# Designing a minibinder against GrpE

The target was the protein GrpE.

Target sequence: MTSQSNQKLTKKQLQEKIENLEKELNEKTKLAEERLNQLKYLQADFDNYRKNFEKEKEKIIELANENLIKELIIILDDFEIALQSIENEKNKEGLSLLHKKFFKILESHGLKRIETLGKKFDPYYHEVIKKEKSDKEDGIILEEIQPGYMLKSKVIRHSKVKVAENTGVKNG

Starting binder sequence: DDEIFYPLMYFLFMLAEQAERQAEKGNNKEAKKIAKIILRILRVLEKLLAASGDSDEDLDEFLEEMGEFIRAFMRKLDR

Predicted starting complex, target first:
Amino acid sequence: MTSQSNQKLTKKQLQEKIENLEKELNEKTKLAEERLNQLKYLQADFDNYRKNFEKEKEKIIELANENLIKELIIILDDFEIALQSIENEKNKEGLSLLHKKFFKILESHGLKRIETLGKKFDPYYHEVIKKEKSDKEDGIILEEIQPGYMLKSKVIRHSKVKVAENTGVKNG
Amino acid sequence: DDEIFYPLMYFLFMLAEQAERQAEKGNNKEAKKIAKIILRILRVLEKLLAASGDSDEDLDEFLEEMGEFIRAFMRKLDR
């Protein structure tokens, strides 16, 4: 570019600038069209997936709900951990109410906490992880170490428990 | 699904505040533990949205951005 080219552009120089701008516009327009087509294909793929999924909706939703509820049980454990670490009484009260509301919603979908403390060990519902010598009857559950849950009529996580081992000796 | 989603969102925000407080105190291990819980909640929220059948692009984008923010926060704690 010469130092004098800016003072007066020739018709040829203006035509060349117009051609270059049109070329750049065409390239950007083509790229935009390609991206739009990609979005249209993605939308169509999603719509087809939704339609097929709706035909099997009940079965797939049941499997997803059980797997999802198993993950939500872990979140319930996380609530209890968080409640132990929070020192602010108002935040702790707020978290406690949130925890109760969350559990209530899960109950409305069929979740039940397994009755554990003070009950006799039942391998259908509970898993022994520790035995402790005691004057209580053999197999009485002394402590719920981890909550267990049922979904409708199915145990999805056993309660982890500590049970009594009767020594026959009075603890004095 | 909306009944579970919003309580989990609120729990997530409470945890994010707690993780930031722990990081400010220099308790990076605790902050990182809380951040891992947040990421677990985010994955559950994403699954809830997918299962609902009602797509919400703004919520999907928010959850992705939150996940990126939390992962960046965790990398900052690993120094």
């Amino acid at each position: 570019m010469t130092s004098q080219s800016n003072q007066k552009l020739t018709k040829k120089q203006l035509q060349e600038k117009i051609e270059n701008l049109e070329k750049e516009l065409n390239e950007k327009t083509k790229l935009a069209e390609e991206r739009l087509n990609q979005l249209k294909y993605l939308q169509a793929d999603f719509d087809n997936y939704r339609k097929n999924f709706e035909k099997e909706k009940e079965k797939i939703i049941e499997l997803a709900n059980e797997n999802l509820i198993k993950e939500l049980i872990i979140i319930l454990d996380d609530f209890e951990i968080a409640l132990q670490s929070i020192e602010n009484e108002k935040n702790k009260e707020g978290l406690s109410l949130l925890h109760k509301k969350f559990f209530k919603i899960l109950e409305s979908h069929g979740l039940k906490r397994i009755e554990t403390l003070g009950k006799k060990f039942d391998p259908y519902y509970h898993e022994v992880i520790k035995k402790e010598k005691s004057d209580k009857e053999d197999g009485i559950i002394l402590e719920e170490i981890q909550p267990g849950y049922m979904l409708k009529s199915k145990v999805i996580r056993h309660s982890k428990v500590k049970v009594a081992e009767n020594t026959g000796v009075k603890n004095g | 699904d909306d009944e579970i989603f919003y309580p989990l969102m609120y729990f997530l925000f409470m945890l994010a505040e707690q993780a930031e407080r722990q990081a400010e105190k220099g308790n990076n291990k605790e902050a990182k533990k809380i951040a891992k819980i947040i990421l677990r909640i985010l994955r559950v929220l994403e699954k809830l949205l997918a299962a609902s059948g009602d797509s919400d692009e703004d919520l999907d984008e928010f959850l992705e951005e939150m996940g990126e923010f939390i992962r960046a926060f965790m990398r900052k704690l690993d120094r």

All structures and binding effects described here are model predictions, and none should be taken as an experimental result.

## The helical face and its polar edges

Trial 1 made two swaps in the binder's first helix, L8Y and F11V. L8 had rested against GrpE's F102, while F11 had contacted five target residues, I75, D78, F79, A82 and L95. The modelled interaction became much weaker, and the starting design remained the running best. The variant had no reliable placement on the target. Valine probably could not fill the space of the phenyl ring, and tyrosine brought bulk and a hydroxyl to a nonpolar spot, but either swap could have been responsible.

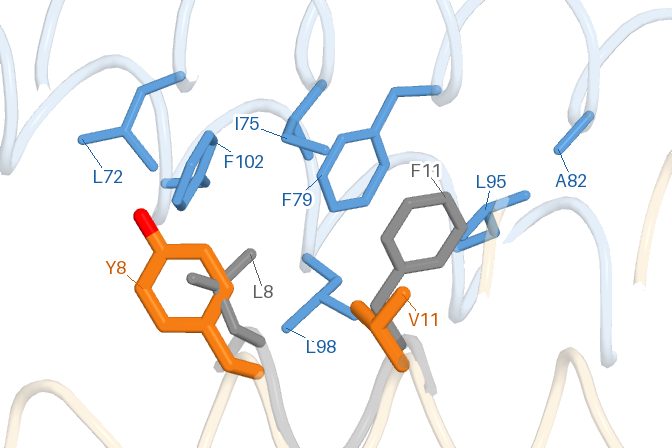
L8Y and F11V are superimposed on the earlier design near GrpE's F79, L95 and F102, with old side chains gray, new ones orange and target residues blue. Here and below, any dashes link polar atoms that lie close in one sampled model; the description keeps to bonds found in a majority of the models.

Trial 2 tried I4L, where the isoleucine had touched the target's L72, F102 and I105. The modelled interaction was essentially unchanged, and the swap was not kept. The binder shifted, with L4 retaining F102 and I105 and trading L72 for L106. This patch apparently accepted either shape of a medium-sized aliphatic side chain.

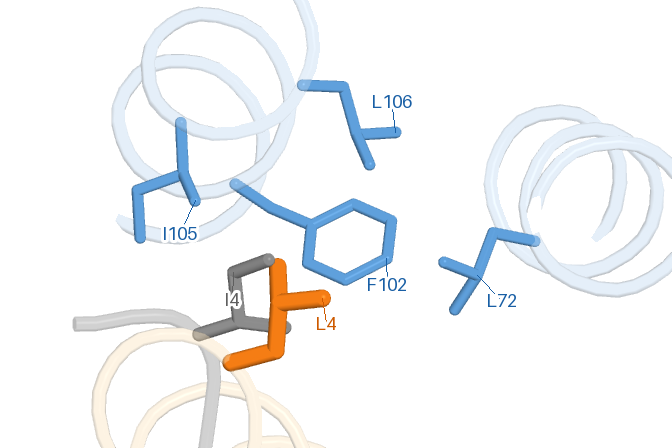
I4L is shown with GrpE's L72, F102, I105 and L106.

Trial 3 combined Q18R and E30K. Q18 had grazed the target's S85 and I86, and E30, on the second helix, had grazed S85. The pair made the modelled interaction much weaker and was dropped. No dependable pose emerged. Two long, positively charged side chains may have been hard to accommodate around the same serine, although such light original contacts did little to explain the size of the loss.

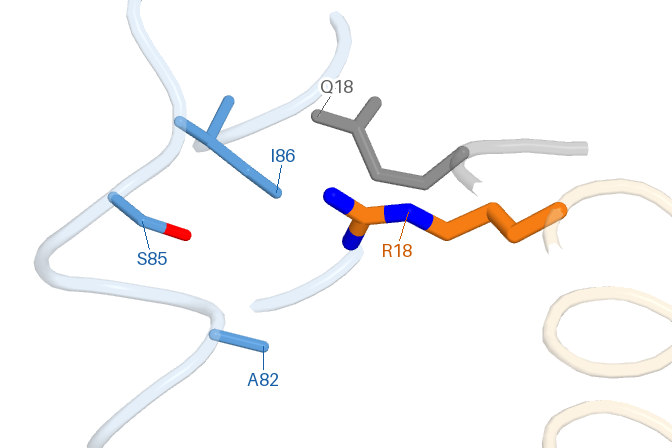
Q18R is shown beside GrpE's A82, S85 and I86.

Trial 4 paired R21K with K47F. R21 had only brushed the target's N91, whereas K47 had lain against E71 and formed a salt bridge with it. The modelled interaction weakened, so the running best stood. The variant could not be positioned with confidence. Phenylalanine cannot pair with a carboxylate, making the loss of the salt bridge a plausible cause, though R21K was not tested separately.

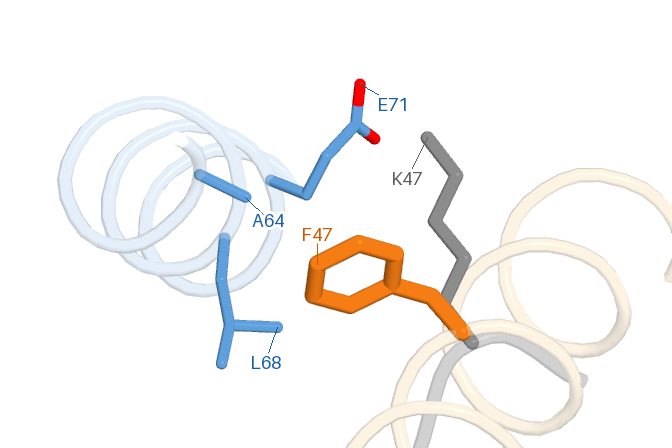
K47F is shown with GrpE's A64, L68 and E71.

Trial 5 made the single swap L59A in the third helix, at a position with no lasting contact with GrpE. The modelled interaction stayed about as strong, and the swap was set aside. The pose moved, but A59 likewise remained clear of the target, which probably explained why shortening the side chain mattered so little.

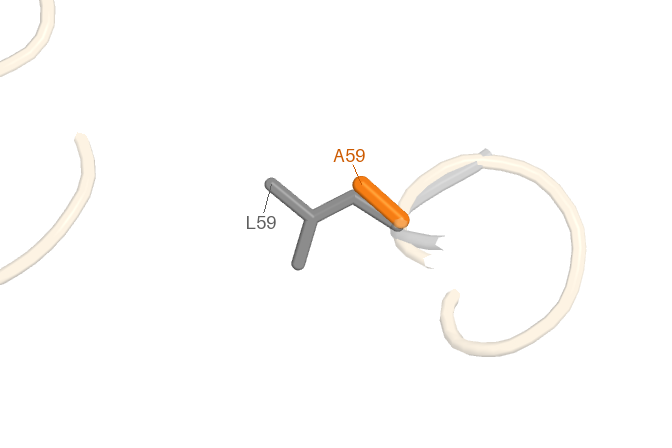
L59A is shown with no GrpE residue close enough to be drawn.

## The hydrophobic side chains of helix 1

Trial 6 introduced E3Y and F11Y. E3 had leaned on the target's I105, and F11 had occupied the patch around I75, F79 and L95. A much weaker modelled interaction followed, and neither swap was retained. The binder had no well-defined position. Tyrosine differs from phenylalanine by only a hydroxyl, but burying that group without a hydrogen-bond partner is costly. That may have happened at position 11, although the new ring at position 3 could also have interfered.

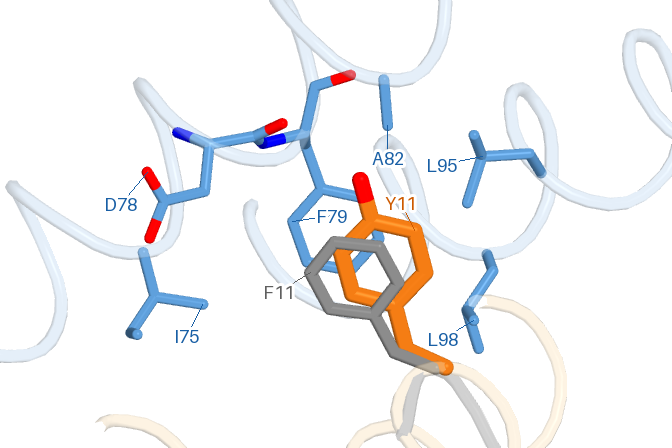
F11Y is superimposed on the earlier design among GrpE's I75, D78, F79, A82, L95 and L98.

Trial 7 joined F11V to G53E. F11 had made its broad contact with GrpE, while G53 sat in a binder loop with no consistent target partner. The modelled interaction was far weaker, leaving the running best in place. Again there was no trustworthy pose. Replacing a loop glycine can strain a fold, so F11V was not proven responsible. Still, all three variants that altered F11 had lost heavily, suggesting that the site favored a large, entirely nonpolar side chain.

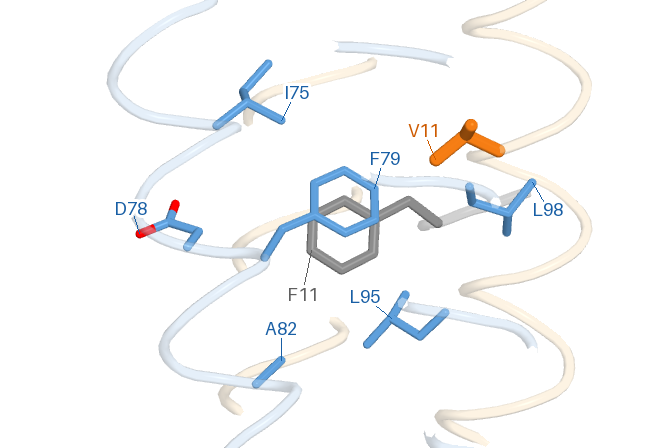
F11V is shown among GrpE's I75, D78, F79, A82, L95 and L98.

Trial 8 made the swaps I4V and L8I. I4 had contacted the target's L72, F102 and I105, and L8 had shared F102 with it. Together they greatly weakened the modelled interaction and were discarded. No convincing arrangement of the complex was found. Valine removed a carbon at position 4, and isoleucine moved the branch point toward the backbone at position 8. Both residues remained hydrophobic, so the likely lesson was that packing around F102 also depended on reach and shape.

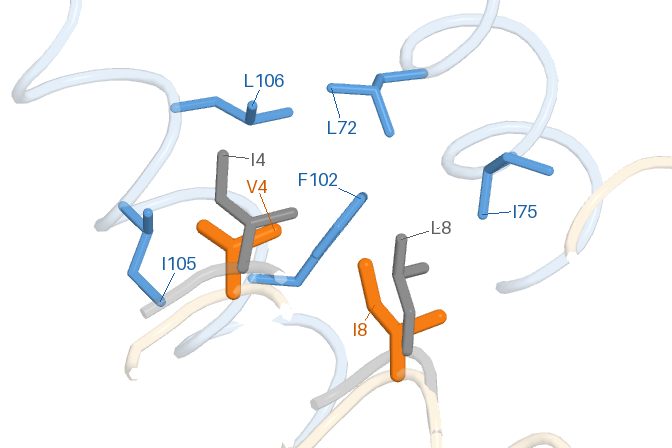
I4V and L8I are superimposed on the earlier design near GrpE's L72, I75, F102, I105 and L106.

## The periphery and the neighbors of the core

Trial 9 combined D1M and L15I. D1, at the binder's amino terminus, had no stable target contact, and L15 had just reached GrpE's A82. The modelled interaction grew stronger, and this variant became the running best. M1 brushed the target's K59, I60 and I61, while I15 still touched A82 only lightly. Elsewhere, the binder's Q18 gained a hydrogen bond to the backbone of GrpE's S85, and its Y6 and E24 met the target's E54 and A32, respectively. The binder's V44 lost contact with L72. The gain may have reflected a broader resettling of the binder, and neither swap could be credited alone.

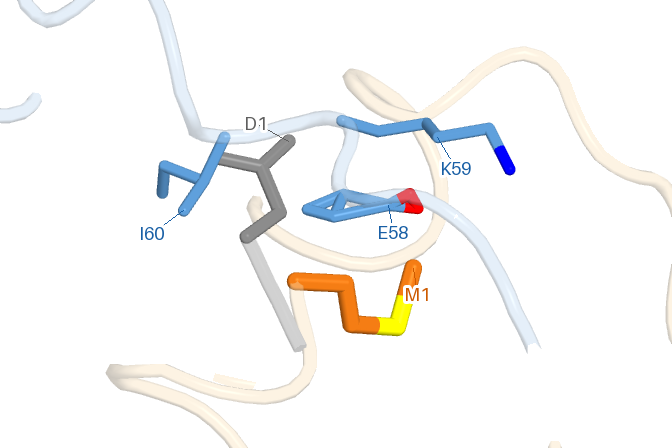
D1M is shown near GrpE's E58, K59 and I60, with the two designs superimposed.

Trial 10 tested P7F, where the proline had lightly touched the target's L98, F102 and I105. This made the modelled interaction much weaker, and proline stayed. The variant lacked a credible pose. Although the surroundings were hydrophobic, a rigid phenyl ring was probably too bulky for the gap between the helices.

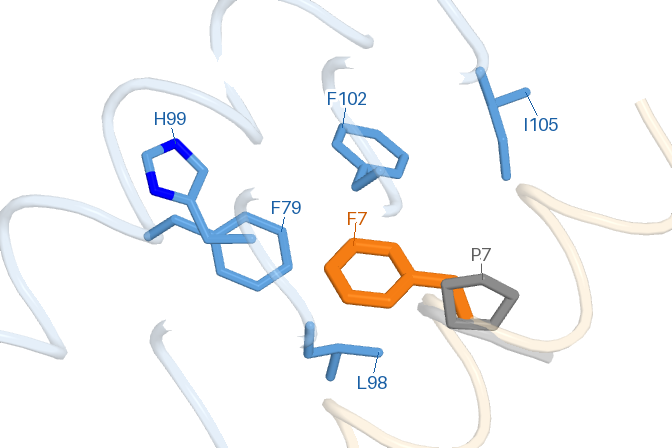
P7F is superimposed on the earlier design near GrpE's F79, L98, H99, F102 and I105.

Trial 11 made the swap A51I in the second helix, where alanine had no persistent contact with the target. The modelled interaction strengthened, and A51I joined D1M and L15I in the running best. I51 just reached GrpE's L68. The binder's E30 also gained a hydrogen bond to the target's S85, and its K33 settled against I81. Meanwhile, the binder's Y6 lost its contacts with R50 and E54, and its F13 left L42. The larger side chain may have extended the nonpolar face and adjusted how the helix sat, since its own light contact hardly explained the gain.

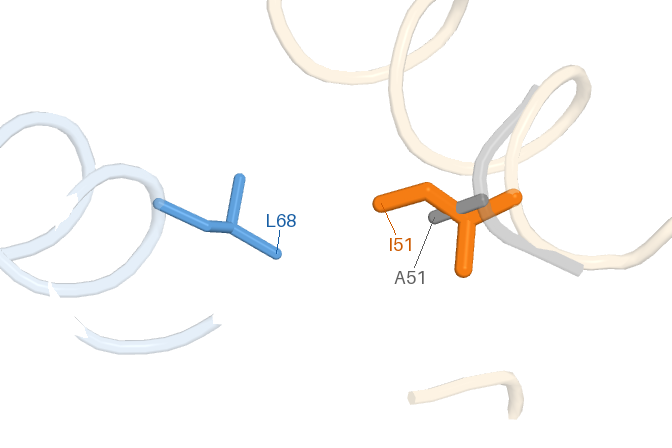
A51I is shown next to GrpE's L68.

Trial 12 paired I15F with V44A. I15 had skimmed the target's A82, and V44 now rested on I75. The modelled interaction came out far weaker, so both swaps were abandoned. The binder could not be placed reliably. A ring at position 15 may have crowded the interface, while alanine at position 44 may have left a gap over I75. The trial could not separate these possibilities.

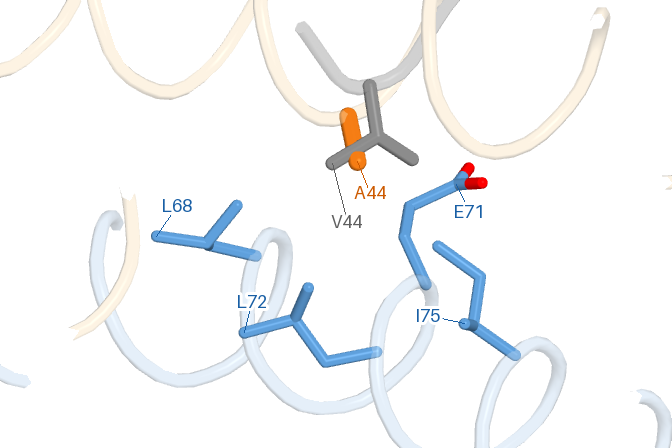
V44A is shown with GrpE's L68, E71, L72 and I75.

## Along helix 1, from S85 to F102 of the target

Trial 13 tried Q18N. The glutamine had hydrogen-bonded to the backbone of GrpE's S85 and packed against I86. The modelled interaction became much weaker, and the running best was unchanged. N18 held no consistent contact with the target. The binder also lost the hydrogen bond from E30 to GrpE's S85 and the packing of K33 and I37 against I81. Being one carbon shorter, asparagine probably could not place its amide for the same bond, and it offered little nonpolar surface to I86 in compensation.

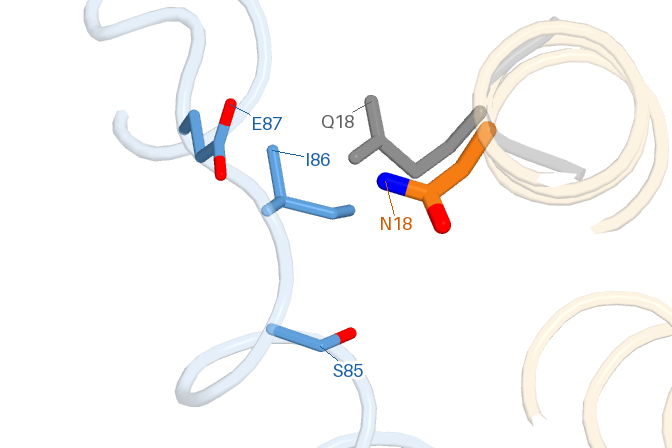
Q18N is shown beside GrpE's S85, I86 and E87.

Trial 14 combined P7I and M14F. P7 had made glancing contacts with the target's L98, F102 and I105, and M14 had lain against G94 and L95. There was little change in the modelled interaction, and the pair was not adopted. I7 packed against GrpE's L98, K101 and F102, and F14 against I86, N91 and L95, while the binder's E30 lost its hydrogen bond to S85. The added packing and the lost bond may have roughly cancelled.

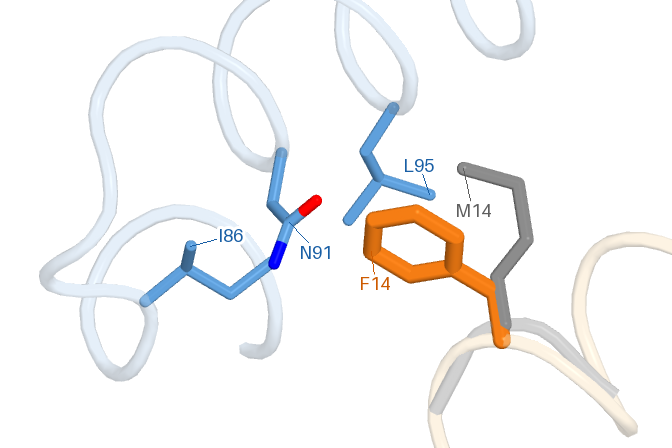
M14F is shown near GrpE's I86, N91 and L95, with the two designs superimposed.

Trial 15 tested M14F alone, again replacing the methionine that lay on the target's G94 and L95. The modelled interaction was weaker, and methionine was retained. F14 reached I86, N91 and L95 as before, but the binder's Q18 lost both its hydrogen bond to S85 and its contact with I86, and E30 lost its bond to S85. The ring seemed to gain contacts at its neighbors' expense. Comparison with trial 14 suggested that P7I had offset this cost.

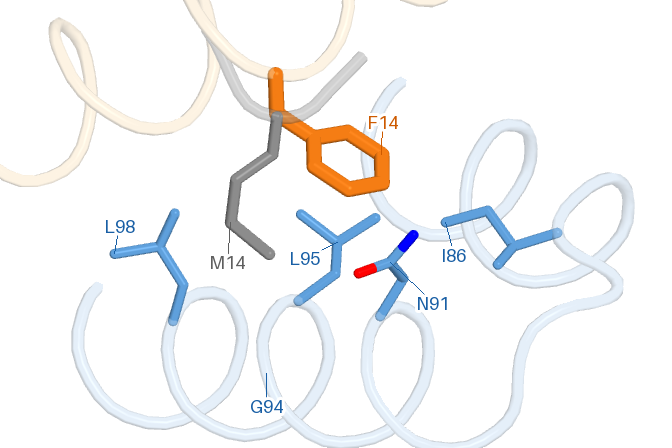
M14F is shown with GrpE's I86, N91, G94, L95 and L98.

Trial 16 made the swaps M14L and K47N. M14 had contacted GrpE's G94 and L95, and K47 had formed the salt bridge with E71. The result was a far weaker modelled interaction, and the variant was dropped. L14 kept only L95, N47 scarcely reached E71, and the binder's I37 lost contact with I81. A short, neutral asparagine could not replace the lysine's charge pair, which was consistent with trial 4, but the branched leucine may have contributed too.

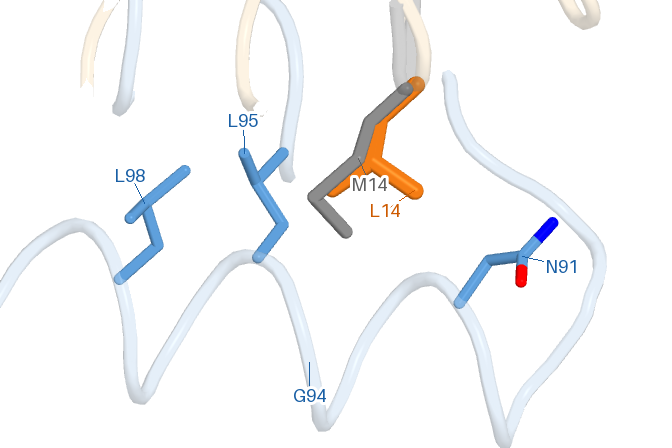
M14L is shown with GrpE's N91, G94, L95 and L98.

Trial 17 joined P7I to Q18L. P7 had only grazed the target's L98, F102 and I105, while Q18 had bonded to the S85 backbone and touched I86. The modelled interaction became stronger, and both swaps entered the running best. I7 packed against GrpE's L98, K101 and F102, and L18 against S85 and I86. Isoleucine probably filled the gap better than proline without the bulk of a ring, and it also restored a backbone NH to the helix. Leucine, about as long as asparagine but nonpolar, apparently substituted packing for the hydrogen bond. Trials 14 and 15 supported a benefit from P7I, but the separate effect of Q18L remained unknown.

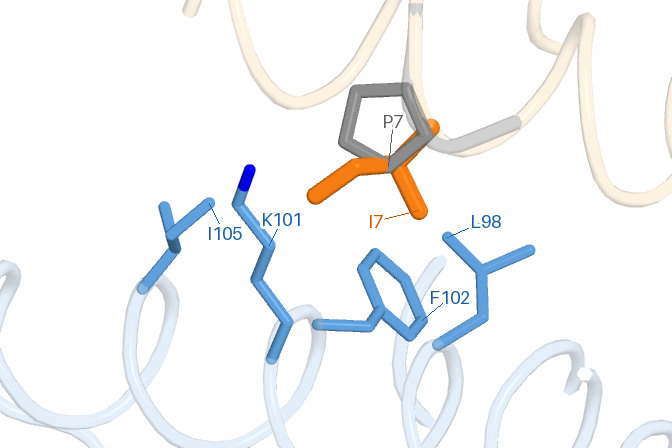
P7I is shown with GrpE's L98, K101, F102 and I105.

## What GrpE asks of a binder

The best design overall came from trial 17 and carried D1M, P7I, L15I, Q18L and A51I. Its modelled interaction was much stronger than that of the starting design, and its interface was predicted with confidence.

Final binder sequence: MDEIFYILMYFLFMIAELAERQAEKGNNKEAKKIAKIILRILRVLEKLLAISGDSDEDLDEFLEEMGEFIRAFMRKLDR

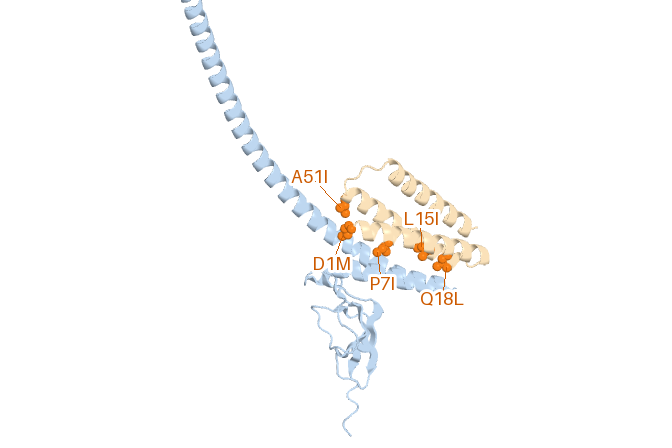
The final complex is shown with GrpE in pale blue, the binder in pale orange and the side chains that differ from the start as orange spheres.

The predictions favored a closely fitted hydrophobic face on the binder's first helix. Phenylalanine at position 11 covered GrpE's I75, F79, A82 and L95, and medium-sized aliphatic residues at positions 4, 7 and 8 gathered around the target's F102. Flexible methionine suited position 14, against GrpE's L95, and leucine was accommodated at position 18, against S85 and I86.

On the second helix, the favored design had aliphatic side chains at positions 37, 44, 48 and 51, facing the target's I81, I75 and L68. Polar partners complemented this packing, with the binder's R40, K47 and K25 forming salt bridges to GrpE's D78, E71 and E87, respectively, and its E30 hydrogen-bonding to S85. Of the three salt bridges, only that of K47 was probed, and always alongside another swap.

The predictions argued most directly against phenylalanine at binder positions 7 and 14 and asparagine at position 18. Paired swaps also cautioned against shrinking F11 or adding a hydroxyl to it, shortening I4 or V44, reshaping L8, enlarging residue 15, adding positive charges at 18 and 30, and removing the charge at 47. Across this surface, the models favored nonpolar side chains sized to the available space, with complementary charges along the edge.